The starting design is a 71-residue minibinder that lays two helices against an AcrR family transcriptional regulator from Alphaproteobacteria. All structures and binding effects here come from computation, not from measurement.

Target sequence: MNGNFARRKEPEAVRRALLDCAAEITARHGFAALKIQAVAAAAGVTKGGLFHHFPNKQVLVEGMFADQLEKLDLMLDTIIAADPEPHGVFTRAYVAVVFDREQFGKNTVWAAMAASLAADPMLRELWANWYRTRCDRHRDTDGEPVLEVVRLAADGAWYAYLIDEPDASAEALRRNLMAMTRG

Starting binder sequence: MDFDLEQKLRQVRSSLAWARVLLDEGVDDDEEYEFLYDAFMEAADYLEANGIDVSAERAEAREIFNAYFNR

Co-folded model of the target and the binder:
């Protein structure tokens, strides 16, 4: 019977399942739909297993956000590794990901959590620490002030896209931002 | 056993923490409160059967769940 491995699964597998289910619920149905019963049922875990990893909703939300940042790291590093030009390489990767509507579109965890990022001190701290760490790592290639302006403009374009149905000028803006990374 | 008792202590406190947030936010979802109530009762009963006093936790549970279910 195939259930023997499920009985021996380690806490990491349970945590992974809970985070994946929480992200799927949030991306498909919005942050308000993120309910403990729905996550437990979708992940197929016990109450004890759930509470072991997520003693309250805040910890679950923070864990899901941190997991999204890890996925963002992977996407950025993949783009950076393929880019032959070191100057502005992190900034170009950042623009590429933020303008990618499959990764940052309206049906994503990022879109669902946009208001919470601004309102939640712990989510703000997670983002700020992540952003600072990336910028410090890339200081030699991306430390010029103009590149910071480009990253902030990409963020602003993303927020405008979330609230503005017409997106007609977005491609022109993306191209302009990319050109600014090349000097 | 320390492991089992620790897990049930965590379950008691976590079920109450989740439920208090729902109550403070005015969430109207019987299934969420019932899930949390059942989780609390299961763990509290286990702890008492093993000699752990959870009378303070039961008082908090009554406060939260009565506030919701009697509204």
């Amino acid at each position: 019977m195939n259930g023997n491995f499920a009985r021996r699964k380690e806490p990491e597998a349970v945590r992974r399942a809970l985070l994946d289910c929480a992200a799927e619920i949030t991306a498909r149905h919005g942050f308000a739909a993120l309910k403990i019963q729905a996550v437990a049922a979708a992940a197929g875990v016990t109450k004890g297993g759930l509470f072991h990893h997520f003693p309250n909703k805040q910890v679950l939300v923070e864990g899901m956000f941190a997991d999204q940042l890890e996925k963002l790291d992977l996407m950025l590093d993949t783009i950076i590794a393929a880019d032959p030009e070191p100057h502005g390489v992190f900034t170009r990767a950042y623009v590429a990901v933020v303008f990618d509507r499959e990764q940052f579109g309206k049906n994503t965890v990022w879109a669902a959590m946009a208001a919470s990022l601004a309102a939640d001190p712990m989510l703000r701290e997670l983002w700020a620490n992540w952003y600072r760490t990336r910028c410090d790592r890339h200081r030699d290639t991306d430390g010029e002030p103009v590149l910071e302006v480009v990253r902030l403009a990409a963020d602003g374009a993303w927020y405008a896209y979330l609230i503005d149905e017409p997106d007609a000028s977005a491609e022109a803006l993306r191209r302009n931002l990319m050109a600014m990374t090349r000097g | 056993m320390d492991f089992d008792l620790e897990q049930k202590l965590r379950q008691v406190r976590s079920s109450l923490a989740w439920a208090r947030v729902l109550l403070d936010e005015g969430v109207d979802d019987d299934e969420e409160y019932e899930f949390l109530y059942d989780a609390f009762m299961e763990a509290a009963d286990y702890l008492e059967a093993n000699g752990i006093d959870v009378s303070a936790e039961r008082a908090e549970a009554r406060e939260i769940f009565n506030a919701y279910f009697n509204r």

On the binder's first helix, R10 rests against target H52, Q11 against target F51, and S14 against target F51 and P55, with a hydrogen bond to that proline's backbone. Binder W18 lies among target I36, F51, N56 and K57 and hydrogen-bonds to the target backbone at F54 and P55. From the loop, binder D29 makes a salt bridge to target K35.

On the second helix, binder E32 lies along target K35 and hydrogen-bonds to the backbone of target I36 and Q37. Binder F35 covers target I36, Q37, A40 and K47, while L36 meets target I36 and F51, and A39 meets target K47 and F51. Each mutant is made from the running best and compared with it, and every swap is in the binder.

## Mutant 1: A17P/E32K/F35Y

With A17P/E32K/F35Y, predicted binding falls sharply. The mutant cannot be placed reliably on the target, so only the old contacts guide us. Binder A17 just grazes target P55 and N56, but proline lacks an amide hydrogen and may distort the helix beside W18. E32K puts a positive charge next to target K35, and F35Y adds a hydroxyl to a ring packed against target I36 and Q37. Any of these could be responsible.

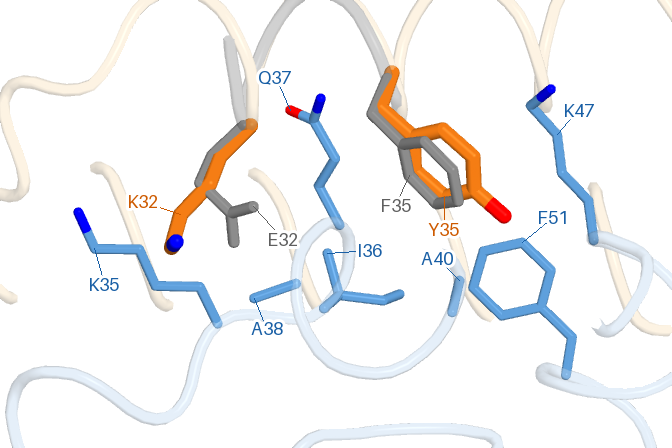
F35Y and E32K laid onto the earlier pose near target K35, I36, Q37 and K47, with old side chains gray, new ones orange and target residues blue. Throughout, dashed lines are the polar contacts of just the one model drawn; the text follows the consensus of the predictions, so the two can differ.

## Mutant 2: Q7S/W18Y/E32Q

The Q7S/W18Y/E32Q mutant shows much poorer predicted binding, with no dependable pose. Binder Q7 only brushes target G48 and G49, whereas W18 and E32 both hydrogen-bond to the target backbone. Tyrosine has a smaller ring than tryptophan and carries its donor elsewhere, and glutamine keeps glutamate's length without its charge. These two swaps are the likelier culprits, though neither is isolated.

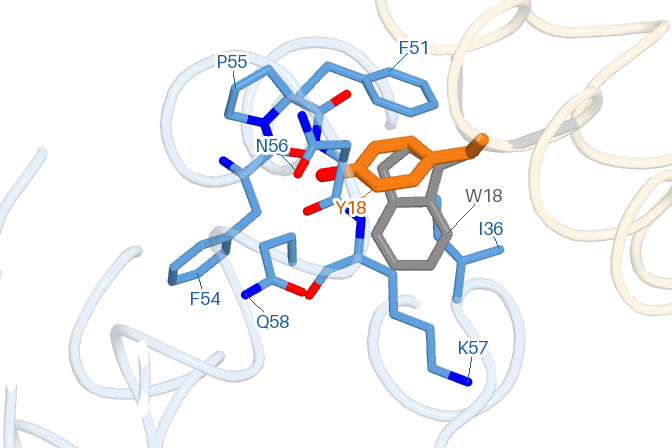
W18Y laid onto the earlier pose, among target I36, F51, F54, P55, N56 and K57.

## Mutant 3: E31K/E42K

Scored against the target, E31K/E42K gives a large loss in predicted affinity. Binder E31 scarcely reaches target Q37, and E42 scarcely reaches target K47, so direct contacts do little to explain why no trustworthy pose emerges. Charge offers a plausible reason: the target site holds K35, K47 and K57, and turning two acids into lysines could replace long-range attraction with repulsion.

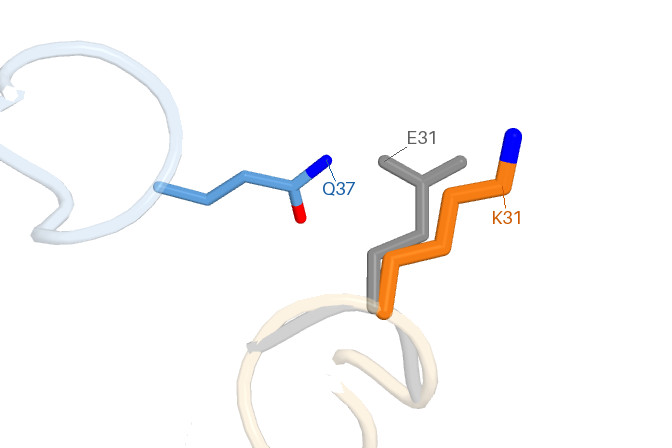
E31K laid onto the earlier pose, beside target Q37.

## Mutant 4: A39V

With A39V alone, computed binding drops steeply. The binder's alanine sits against target K47 and F51, and with valine the binder's placement becomes uncertain. Valine branches close to the backbone, so its extra methyl groups may be hard to accommodate as this design sits.

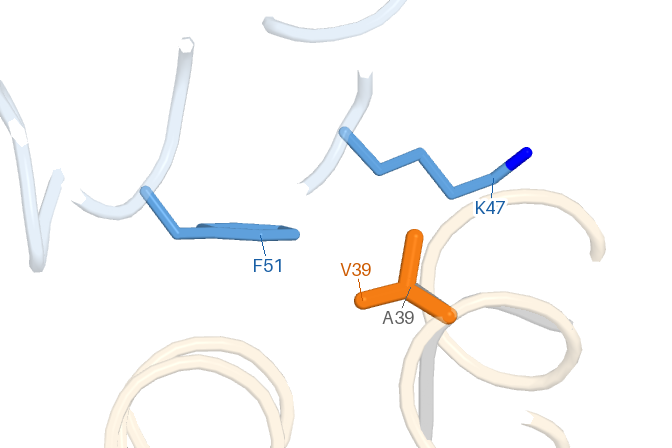
A39V laid onto the earlier pose, facing target K47 and F51.

## Mutant 5: S14M/E32Q

The S14M/E32Q mutant shows poorer modelled binding, and its pose is unresolved. Methionine lacks the hydroxyl that binder S14 offers to the backbone of target P55, and it needs much more room beside target F51. E32Q again removes the charge next to target K35. Either could contribute, and the starting design remains the running best.

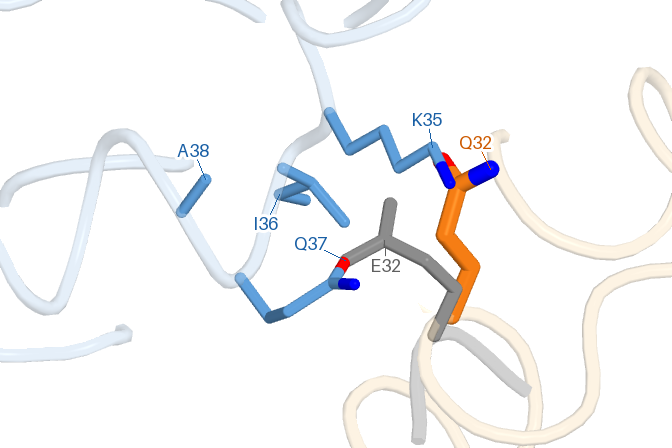
E32Q beside target K35, I36, Q37 and A38.

## Mutant 6: R10D/D24N

Scored against the target, R10D/D24N gives a gain in predicted affinity. Binder R10 leans on target H52, but D10 has no lasting contact here, and position 24 has none before or after. The contacts therefore don't explain the gain. Trading arginine for aspartate may suit the positively charged site, although D24N could also play a part. Both swaps are carried forward.

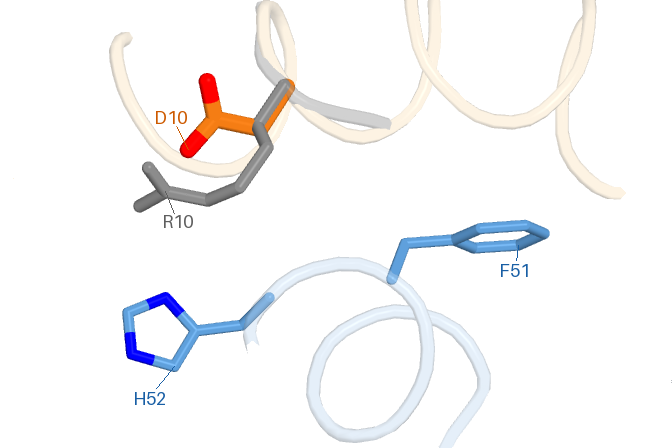
R10D near target F51 and H52.

## Mutant 7: S14G

With S14G, predicted binding goes up. In the running best, binder S14 presses against target F51 and P55, while glycine only skims them. Elsewhere, binder D4 gains a salt bridge to target R8. Glycine usually costs a helix some stability, but removing the side chain may let this helix settle more favorably against the target. That would also fit the result with bulky methionine in mutant 5. S14G joins the running best.

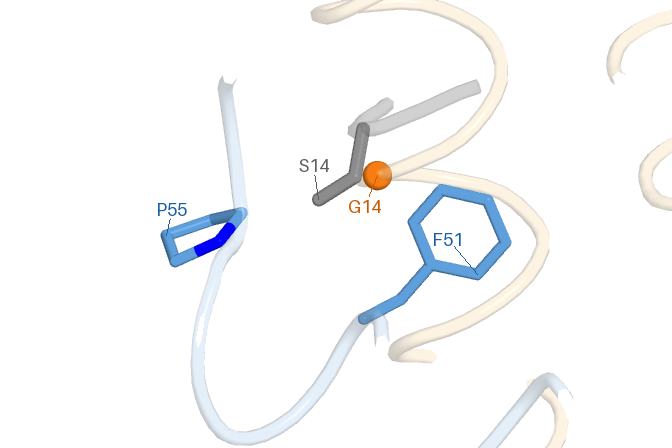
S14G opposite target F51 and P55.

## Mutant 8: A39V

The A39V mutant, now built on R10D/S14G/D24N, shows much poorer predicted binding. Valine touches target K47 and F51 just as alanine does, but the other helix changes. Binder Q11 and S15 lose contact with target F51, and Q11 trades its hydrogen bond to the backbone of target G48 for simple packing. The added bulk seems to disturb how its neighbors sit, and the swap is not kept.

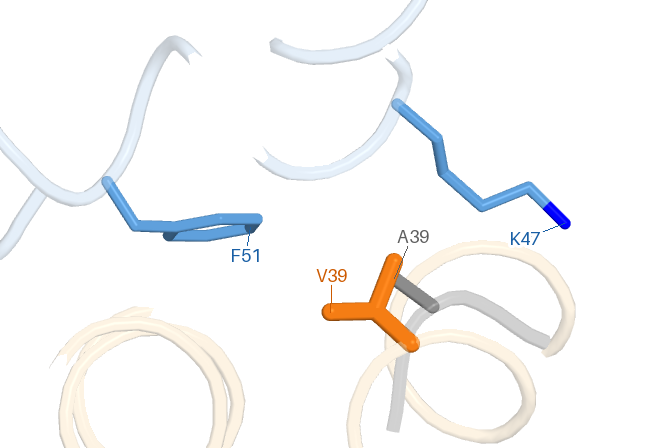
A39V against target K47 and F51.

## Mutant 9: L9K

Scored against the target, L9K gives essentially no change in predicted affinity. Neither leucine nor lysine at binder position 9 keeps up any contact with the target, which probably explains why a new positive charge is tolerated here. The running best retains L9.

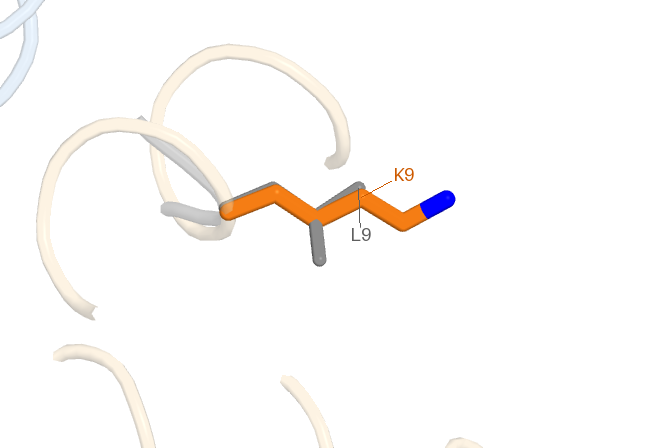
L9K, with no target residue close enough to be drawn.

## Mutant 10: L5I/L22A/A39V

With L5I/L22A/A39V, computed binding goes up. Binder positions 5 and 22 make no sustained target contact in either form, and V39 still meets target K47 and F51. Binder E25 gains a salt bridge to target K57, and D29 now nestles against target K35. Toward the other end, binder F3 and D4 let go of target R8, and Q11 stops packing against target K47.

The valine that was twice costly alone is now part of an improvement. Perhaps L5I or L22A adjusts the helices so that it fits, but no swap can take the credit separately. All three enter the running best.

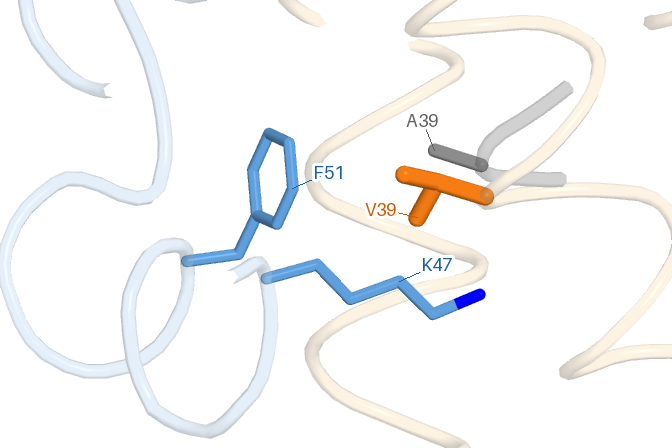
A39V with target K47 and F51 alongside.

## Mutant 11: S15V/W18Y/E32D

The S15V/W18Y/E32D mutant shows much poorer predicted binding, and the binder shifts on the target. Binder V15 makes fuller contact with target F51 than serine does. However, Y18 gives up tryptophan's contacts with target I36, K57 and L60 and its bond to the F54 backbone, instead lying against target F51 and P55 and hydrogen-bonding to N56.

Binder D32 leaves target K35, I36 and Q37 for N56 and the K57 backbone, perhaps because aspartate is one carbon too short for the old arrangement. The salt bridge from binder E25 to target K57 also goes, and a new one from binder D38 to target K47 evidently does not compensate.

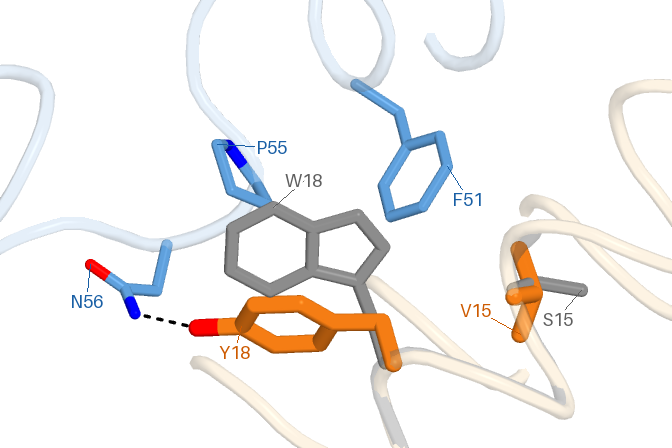
W18Y and S15V near target F51, P55 and N56, with the old binder laid onto the new pose.

## Mutant 12: Q7R/Q11R/W18F

Scored against the target, Q7R/Q11R/W18F gives a large loss in modelled affinity. Binder F18 keeps most of tryptophan's packing, but it misses target L60 and has no ring NH to offer the F54 backbone. Binder position 7 moves from target G48 to H52, and position 11 keeps its bond to the target backbone at G48 but not K47. Binder E42 also loses its salt bridge to target K47. Lost hydrogen bonds and added positive charge may both matter.

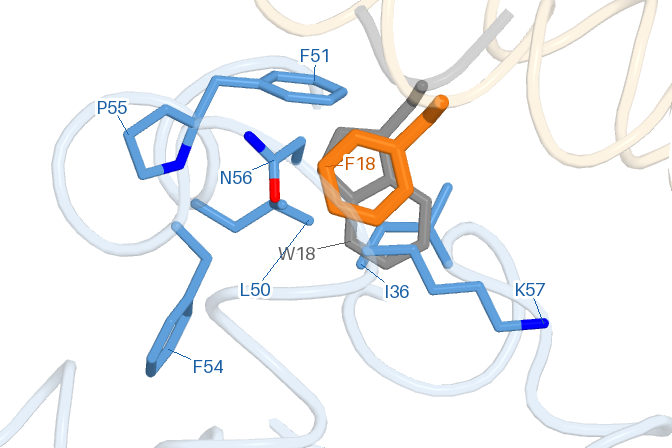
W18F among target I36, F51, F54, N56 and K57.

## Mutant 13: F3Y/F35T/E42S

With F3Y/F35T/E42S, predicted binding falls a long way, and no reliable pose is found. In the running best, binder F35 spreads over target I36, Q37 and L50, a surface that small, polar threonine is unlikely to cover. E42S removes the acid paired with target K47. Binder F3 only grazes target R7 and R8, making F3Y the least obvious suspect.

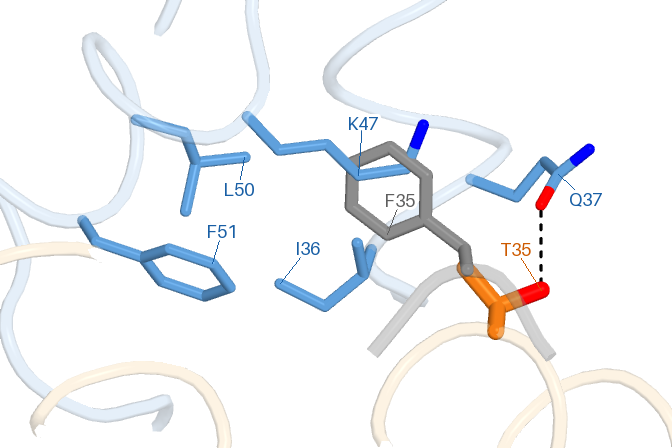
F35T near target I36, Q37, K47, L50 and F51.

## Mutant 14: F35Y/L36H

The F35Y/L36H mutant shows far poorer computed binding and cannot be confidently positioned. Binder F35 and L36 both lie on target I36, with F35 also reaching target L50 and L36 reaching target F51. Each swap brings a polar group into this greasy patch. Burying such groups without hydrogen-bond partners is costly, which may be the trouble here.

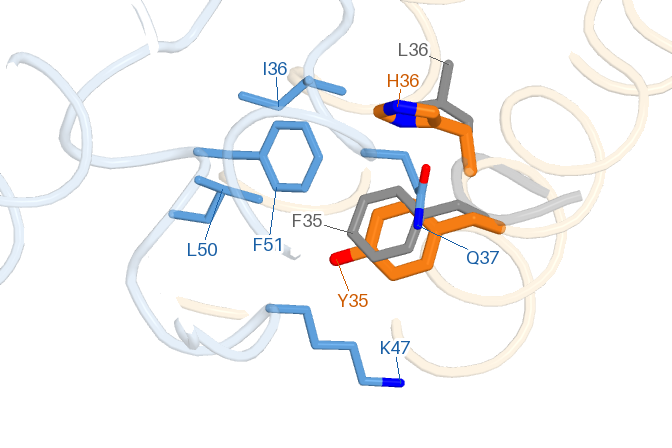
F35Y and L36H laid onto the earlier pose, by target I36, Q37, L50 and F51.

## Mutant 15: Q11V

Scored against the target, Q11V gives a large loss in predicted affinity. Binder Q11 hydrogen-bonds to the backbone of target K47 and G48. Valine instead makes nonpolar contact with target K47 and F51, and binder F3 regains contact with target R8. Because the swap stands alone, it is good evidence that glutamine's reach and amide supply something that extra packing does not replace.

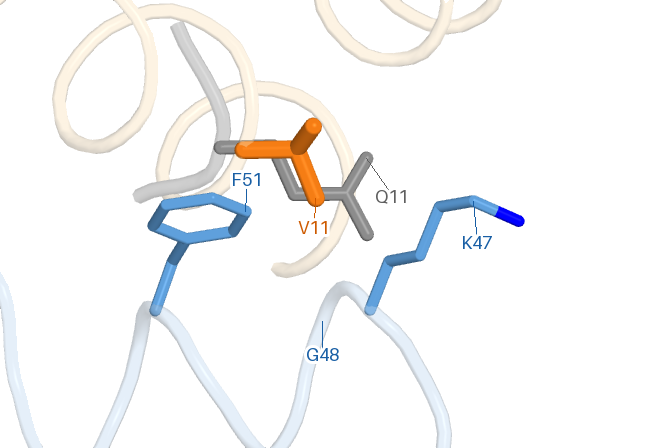
Q11V beside target K47, G48 and F51.

## Mutant 16: E32Q/D38N

With E32Q/D38N, modelled binding goes down sharply. Binder Q32 loses glutamate's bonds to the backbone of target I36 and Q37 and only brushes those residues and K35. A carboxylate can accept hydrogen bonds from backbone NH groups through both oxygens, which an amide cannot copy. D38N removes only a faint contact with target K47, so E32Q looks the likelier cause, although both swaps remove negative charge.

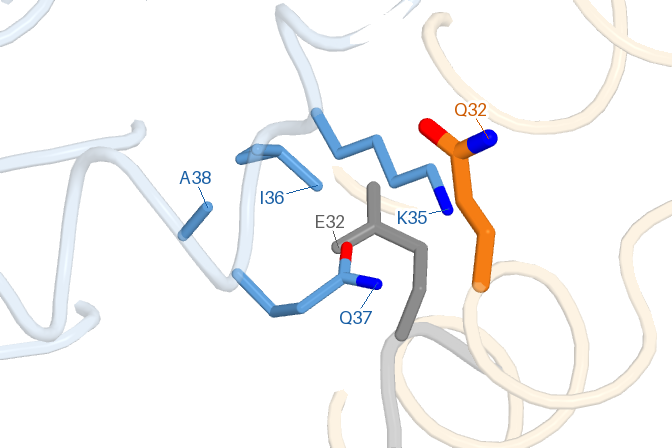
E32Q next to target K35, I36, Q37 and A38.

## Mutant 17: E6D/W18D

The E6D/W18D mutant shows much poorer predicted binding, in a shifted pose. The shorter acid at binder position 6 loses the salt bridge to target R7. Binder D18 still touches target F51, N56 and K57 and bonds to the K57 backbone, but it no longer reaches target I36, L60 or the F54 backbone. Binder E25 also parts from target K57, while D38 pairs with target K47. Even at a basic site, an acid appears to be no substitute for a large ring.

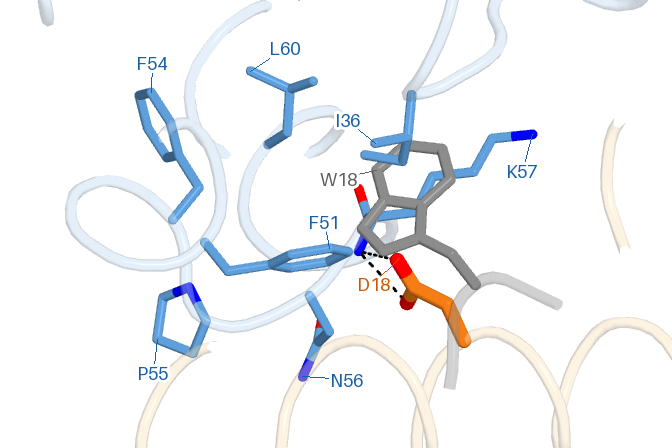
W18D among target I36, F51, F54, N56, K57 and L60.

## Mutant 18: Q11F/E31L/L36M

Scored against the target, Q11F/E31L/L36M gives a large loss in computed affinity, with no convincing pose. Phenylalanine cannot make binder Q11's side-chain hydrogen bonds to target K47 and G48, echoing Q11V. E31L removes an acid near target Q37, and L36M puts a more flexible chain against target I36 and F51. Their shares in the loss cannot be separated.

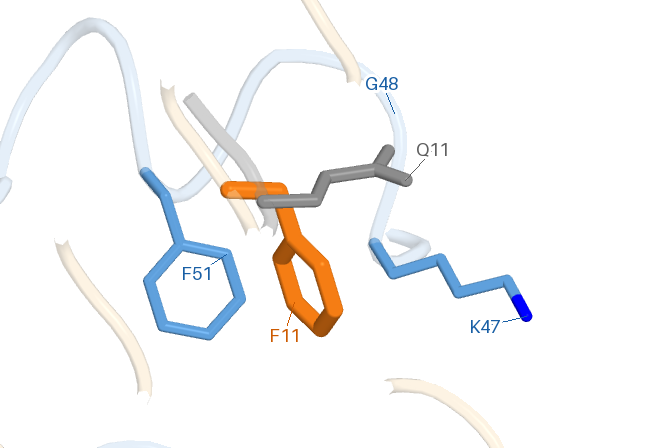
Q11F laid onto the earlier pose, near target K47, G48 and F51.

## What this target wants

The best design overall is mutant 10, which carries L5I/R10D/S14G/L22A/D24N/A39V. It is predicted to bind far better than the starting design, with a confidently modelled interface.

Final binder sequence: MDFDIEQKLDQVRGSLAWARVALNEGVDDDEEYEFLYDVFMEAADYLEANGIDVSAERAEAREIFNAYFNR

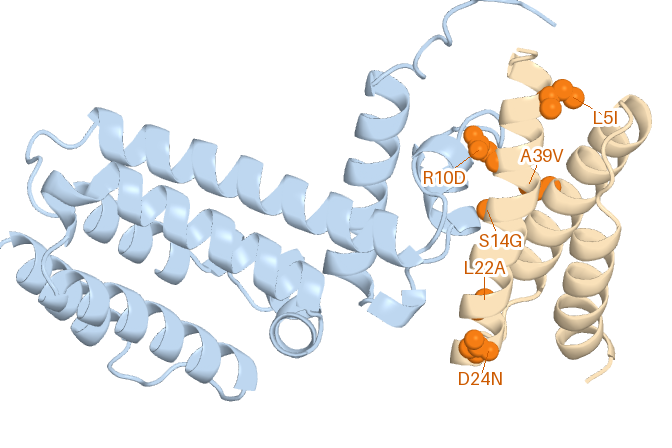
The whole final complex, with the target pale blue, the binder pale orange and the side chains that differ from the start as orange spheres.

The predictions favor a nonpolar center over target I36 and F51, built from binder W18, F35 and L36, with hydrogen bonds to the target backbone around it. Tryptophan at binder position 18 supplies both bulk and a donor for target F54. Glutamine at 11 reaches target K47 and G48, and glutamate at 32 reaches target I36 and Q37. Of these binder positions, only 11 is tested alone, so the case for the others rests on combined swaps.

At the rim, the predictions favor acids facing the target's basic residues: binder E6, E25, D29 and E42 pair with target R7, K57, K35 and K47, respectively. In the final model, binder D10 also hydrogen-bonds to target H52, and Q7 to the backbone of target G48. Glycine is preferred at binder position 14, while position 39 depends on its setting, with valine favored only in the company of L5I/L22A.

The predictions argue against shrinking the binder's W18, shortening or neutralizing E32, making Q11 nonpolar, putting polar groups at 35 and 36, and adding positive charge to the face that meets the target.